User: The site has a single tryptophan, on a helix near the end of the target, a DUF7226 domain-containing protein from Nostocales. How does this nanobody meet it?

Target: MFFCLFPLFQQTLNTKEINFKLSDESTDFLKKRHKIKILYFIRKILQCQVFYKTFESTLSNGEIPDKNEIIKIILSCNSKLNHKTADRRSSTVRRWIAWILSMISDE

Starting nanobody: QVQLVESGGGSVQAGGSLRLSCAASGSISKFFNIGWYRQAPGKQRELVAAIIVRVNLRYADFVKGRFTISRDNAKNTVYLQMNSLKPEDTAVYYCKASRYSRDTGYEELPYWGQGTQVTVSS

Backbone model:
Amino acid sequence: MFFCLFPLFQQTLNTKEINFKLSDESTDFLKKRHKIKILYFIRKILQCQVFYKTFESTLSNGEIPDKNEIIKIILSCNSKLNHKTADRRSSTVRRWIAWILSMISDE
Amino acid sequence: QVQLVESGGGSVQAGGSLRLSCAASGSISKFFNIGWYRQAPGKQRELVAAIIVRVNLRYADFVKGRFTISRDNAKNTVYLQMNSLKPEDTAVYYCKASRYSRDTGYEELPYWGQGTQVTVSS
């Protein structure tokens, strides 16, 4: 899945573990370092064309595209994928975009 | 839960102006989008204007520069200044905000106000 994001996927898992361990601490320095890492990870995700196009559409329209529109984006970036695979990946794309929106709105 | 309360609706003559306000019970900076929709009788709700990620402004094509959306973070309020009103602007205007959060599995969590009536007579 999302061959261009495999290394970033591993970073995401590590980031979530750090968040869990630090959730009880009220330290501005640690929270600031964590947010910088999250923003860097978001920038890396958006280097992938599928996520970039989906995110751009989201900002333009004020809502995440529906499943069929995300499938069209996926196939435009890799026309060799069959529809069933694009369908499965569309849910992951939507979930990552929603996560990005939650992170950048949390200020 | 966040509550959105609209105000500023009413009746005006064509060419007139109104300013709608949407007061939120919490910080509006948490929302991915916040803005205004309208619904005339027998029609679907349609976007009027929205602030996306605190900075992007989006207007429907029918606005044509007549309306301006703005916000006051200190008052947790979003405004819609409506100028050069036309009878076709007659509708119930709704404030809508959305956010995504871990608590909902990162699904959209929309909030709607109760709506305020705008009536423009010729």

Expert: All structures and effects here come from computation, not experiment. Numbering is sequential along each chain. The binder's CDR3 lays Y106 against that tryptophan, W99, and Y100 against the target's I64, A98, L101 and S102. CDR1 meets the target loop at G62, while CDR2 reaches L59, I104 and E107. Each trial mutates the template, the best design so far.

User: What do I52V in CDR2 and Y100V in CDR3 do?

Expert: The pair scores above the start and becomes the template. V52 keeps isoleucine's contacts with the target's L59 and G62, while V100 retains only A98. The binder's E108 gains a hydrogen bond to the target's I64 backbone. Smaller side chains may let the loops settle differently, but neither mutation can be credited alone.

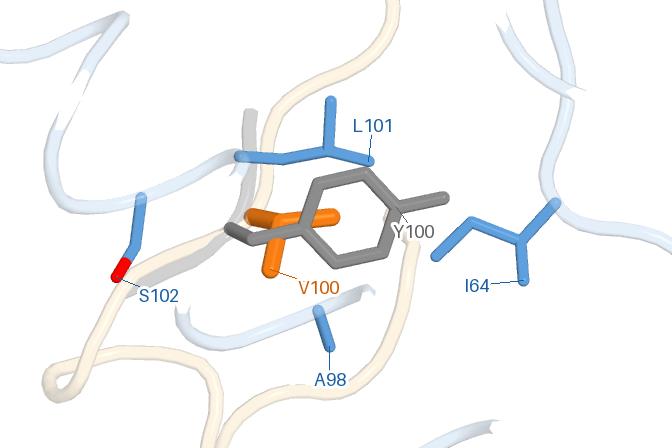
Y100V beside target I64, A98, L101 and S102, with the old side chain gray, the new one orange and the target blue. Throughout, dashed lines are the polar contacts of just the one model drawn; some don't hold up in repeat predictions, and the text doesn't count them.

User: And Y106P, in CDR3?

Expert: It is computed to be unfavorable, so tyrosine stays. Its ring covered the target's A98, W99 and S102, and with proline no reliable pose emerges. Proline probably both removes that cover and constrains the loop.

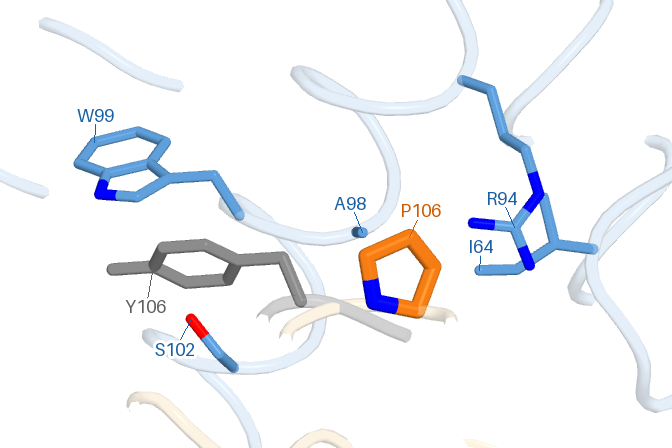
Y106P laid onto the earlier pose, near target A98, W99 and S102.

User: How about N56E in CDR2?

Expert: That is expected to hurt and is dropped. Asparagine only grazed the target's L59, yet the glutamate variant cannot be placed with confidence. So light a contact doesn't explain the result.

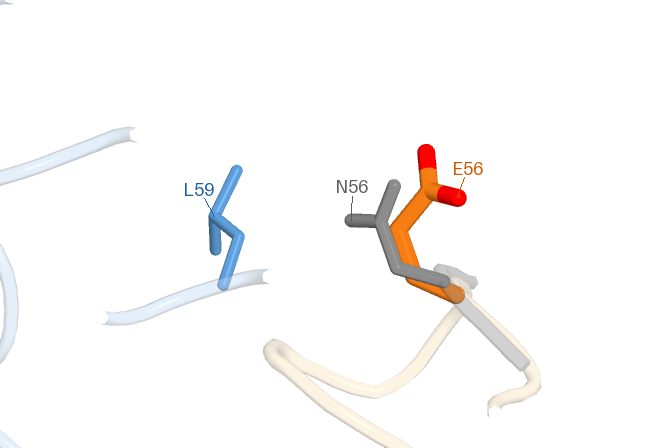
N56E near target L59.

User: What about V55T in CDR2, with S98Y and P110H in CDR3?

Expert: Together they are computed to be favorable, and all three are kept. None of the old residues had a lasting contact. Now Y98 rests on the target's E63 and L101, H110 brushes E63, and T55 remains uninvolved. The binder's F32 also gains packing on T58, L59 and G62, though V52 loosens. The added aromatic surface is a plausible contributor, but isn't isolated here.

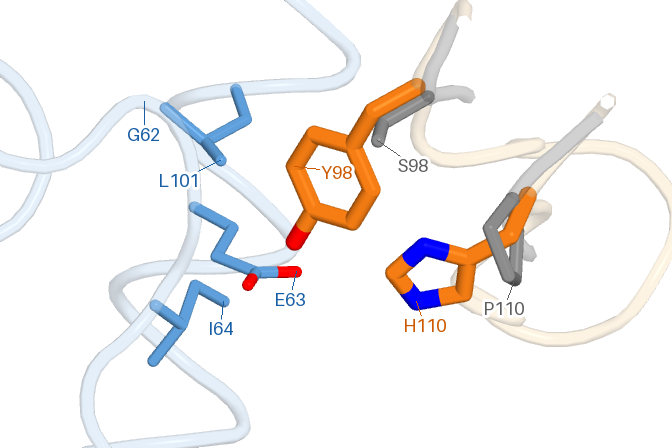
S98Y and P110H with target G62, E63, I64 and L101.

User: Suppose V52K is combined with Y98F.

Expert: The variant scores far below the template and is discarded. V52 lay lightly against the target's L59 and G62, and Y98 against E63 and L101, but now the binding mode is uncertain. A long, charged lysine may suit that nonpolar spot poorly, although the lost tyrosine hydroxyl could also matter.

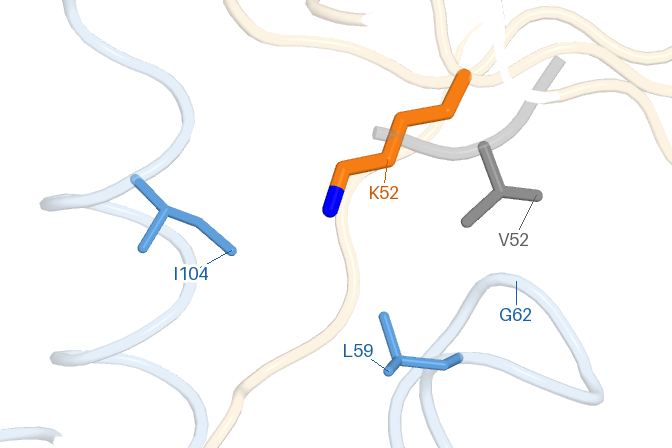
V52K laid onto the earlier pose, near target L59, G62 and I104.

User: What does V53L do in CDR2?

Expert: It is expected to give a stronger binder and joins the template. Leucine sits on the target's I104 as valine did, and neighboring V52 regains its packing on G62. The longer hydrophobic side chain may fit this patch more comfortably.

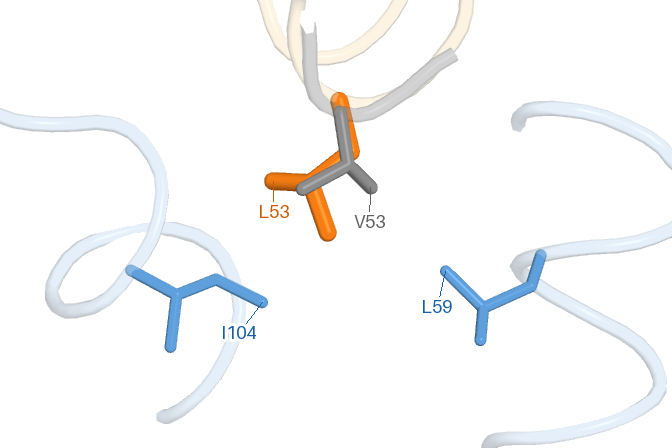
V53L beside target L59 and I104.

User: And next door, R54K?

Expert: It scores level with the template, so arginine stays. R54 formed a salt bridge with the target's E107 and hydrogen bonds to the I104 and S105 backbone. Lysine makes only a backbone hydrogen bond to E107, suggesting that arginine's network adds little.

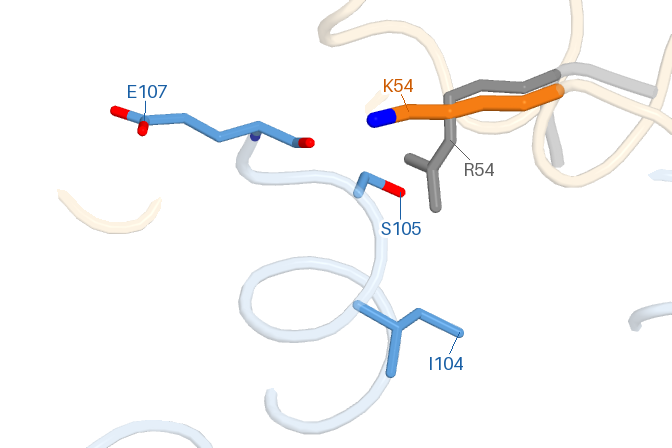
R54K with target I104, S105 and E107.

User: How does H110V fare?

Expert: It is expected to be a much weaker binder and is not kept. Histidine merely skimmed the target's E63, valine has no persistent contact, and the binder's R102 loses its packing on D106. These changes seem too small for the drop, so histidine may help shape CDR3.

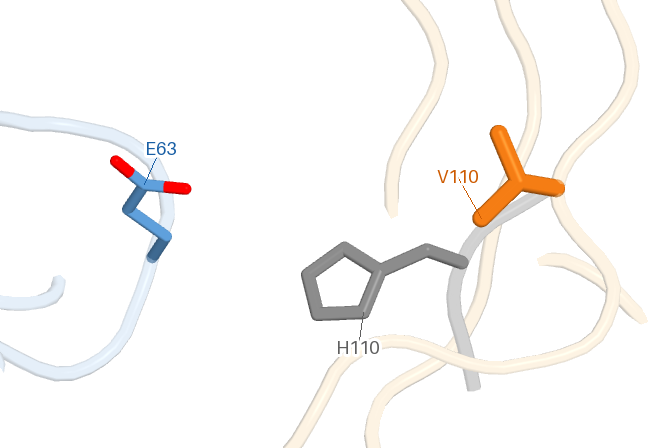
H110V near target E63.

User: What happens with L53S?

Expert: It is computed to be about neutral, and leucine stays. Serine gives up packing on the target's I104, only grazing it and L59. The binder's R54 trades its backbone hydrogen bonds for a salt bridge to D106, and R102 trades packing on D106 for a hydrogen bond to the S102 backbone. These polar contacts may compensate, so hydrophobic bulk here appears optional.

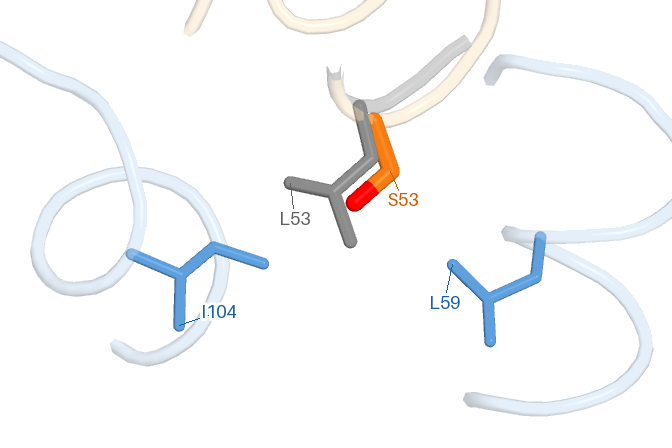
L53S beside target L59 and I104.

User: And V100S?

Expert: That mutation is expected to hurt, so valine remains. In this template it nestles against the target's A98, L101 and S102. Serine adds a hydrogen bond to the A98 backbone but loses L101, and the binder's R102 slips off D106. Nonpolar packing seems worth more here than that bond.

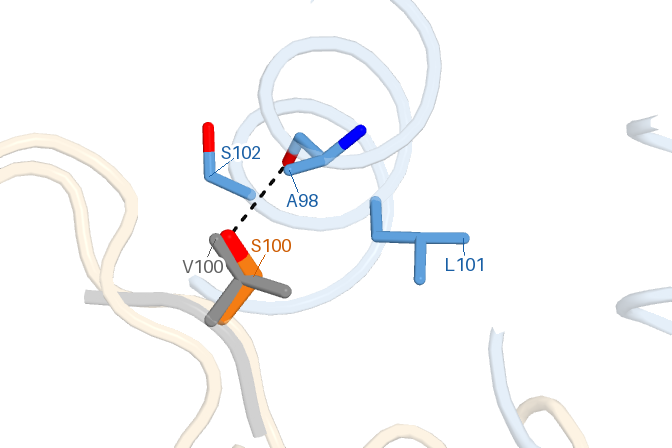
V100S against target A98, L101 and S102.

User: What comes of R54N?

Expert: It scores about the same as the template, which stands. Asparagine holds none of arginine's contacts with the target's I104, S105 and E107. Even the positive charge appears dispensable, perhaps because salt bridges at a flexible chain end compete with water.

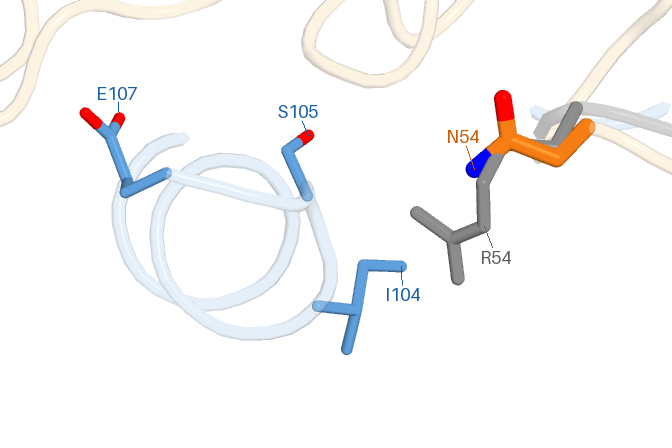
R54N with target I104, S105 and E107.

User: And R54N together with R58Q in CDR2 and D103R in CDR3?

Expert: The set is expected to make little difference and is not adopted. N54 just reaches the target's D106. R58 hydrogen-bonded to the target's S60 and N61 backbone, whereas Q58 bonds to that of L59, possibly an even exchange. Binder position 103 has no stable contact either way.

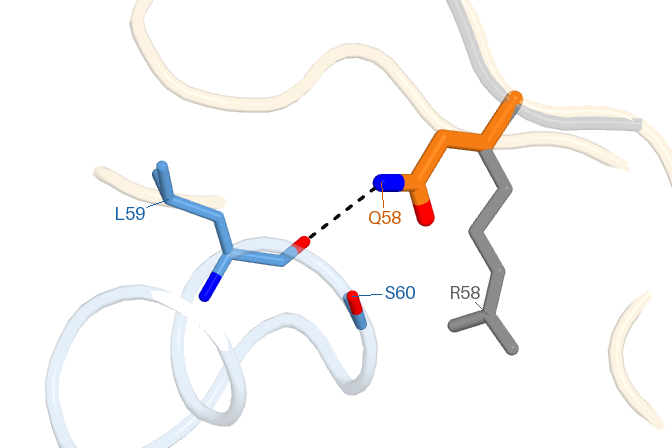
R58Q near target L59 and S60, with the old binder laid onto the new pose.

User: What about R58Y with V100Y?

Expert: This pair is computed to be strongly unfavorable and is set aside. No dependable pose replaces R58's backbone hydrogen bonds or V100's packing on the target's A98, L101 and S102. Tyrosine fit at 100 in the starting design, so the cause could be R58Y or the changed surroundings, such as the binder's Y98.

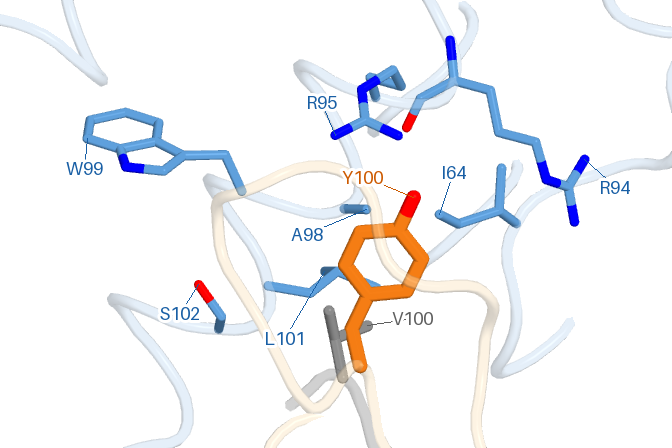
V100Y laid onto the earlier pose, near target I64, A98, L101 and S102.

User: How does N33S in CDR1 do?

Expert: It is expected to help and is carried forward. Like asparagine, serine packs on the target's G62 and hydrogen-bonds to its backbone. The binder's V52 and L53 gain packing on L59, while R54 and R58 each lose a hydrogen bond. Glycine leaves its backbone accessible, and a shorter partner may allow a closer approach.

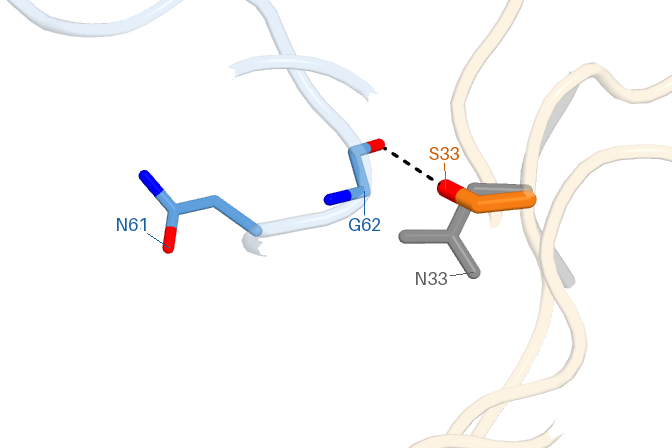
N33S beside target N61 and G62.

User: And R99H with V100H, both in CDR3?

Expert: The result is expected to be a far weaker binder, so the template is unchanged. Binder position 99 has no regular contact before or after. H100 keeps valine's partners and adds the target's I64, but the binder's L53 loses L59. A polar ring may suit this largely nonpolar patch poorly, though the two mutations aren't separated.

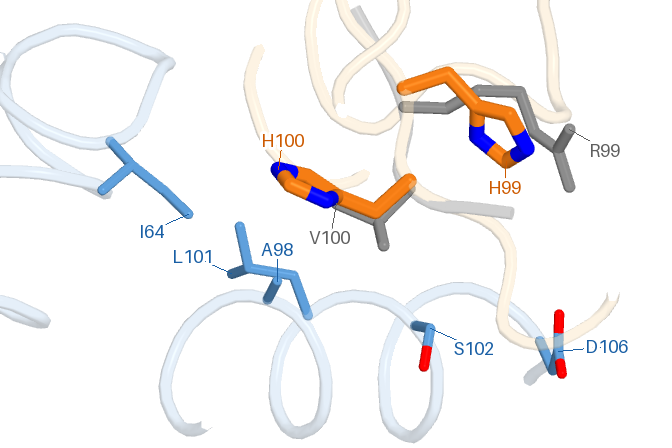
V100H and R99H with target I64, A98, L101, S102 and D106.

User: What does Y98L do?

Expert: It scores below the template, so tyrosine is retained. The ring lay against the target's E63, whereas leucine only skims G62 and E63. The binder's V52 loses G62, and new contacts, including a salt bridge from R99 to the target's D106, apparently don't compensate. Tyrosine's reach and flat face may suit this spot.

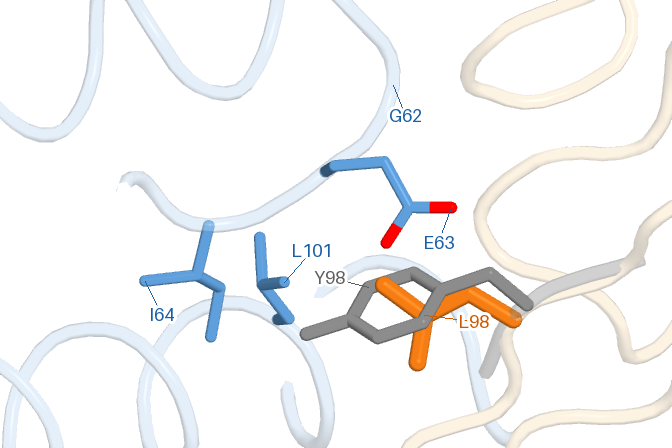
Y98L with target G62, E63, I64 and L101.

User: Which design is best overall, and what does this target want?

Expert: The best carries N33S, I52V, V53L, V55T, S98Y, Y100V and P110H. It scores far above the start, with a confidently predicted interface.

Final nanobody: QVQLVESGGGSVQAGGSLRLSCAASGSISKFFSIGWYRQAPGKQRELVAAIVLRTNLRYADFVKGRFTISRDNAKNTVYLQMNSLKPEDTAVYYCKAYRVSRDTGYEELHYWGQGTQVTVSS

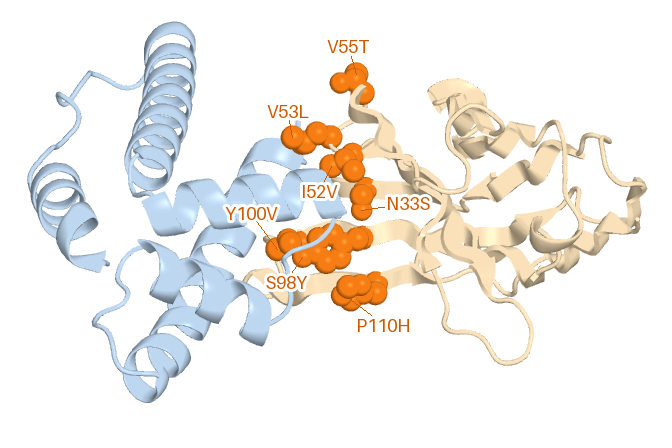
The final complex, with the target pale blue, the binder pale orange and side chains that differ from the start as orange spheres.

The predictions favor close packing on the target's two helices and the loop at G62. On the binder, that means Y106 over W99, a compact nonpolar V100 against A98, L101 and S102, and Y98 on E63, with H110 retained. Around the target's L59 and G62, they favor F32, a small hydrogen-bonding S33 and a modest hydrophobic V52. At 53, leucine is preferred to valine, though serine does about as well.

Salt bridges join the binder's K96, R102 and E108 to the target's E63, D106 and R94, but none was tested by mutating those positions, and the charge at 54 appears optional. The predictions argue against proline at 106, glutamate at 56, valine at 110, serine at 100 and leucine at 98. Lysine at 52, tyrosine at 58 and bulky rings at 100 also warrant caution, though they fared poorly only alongside other mutations.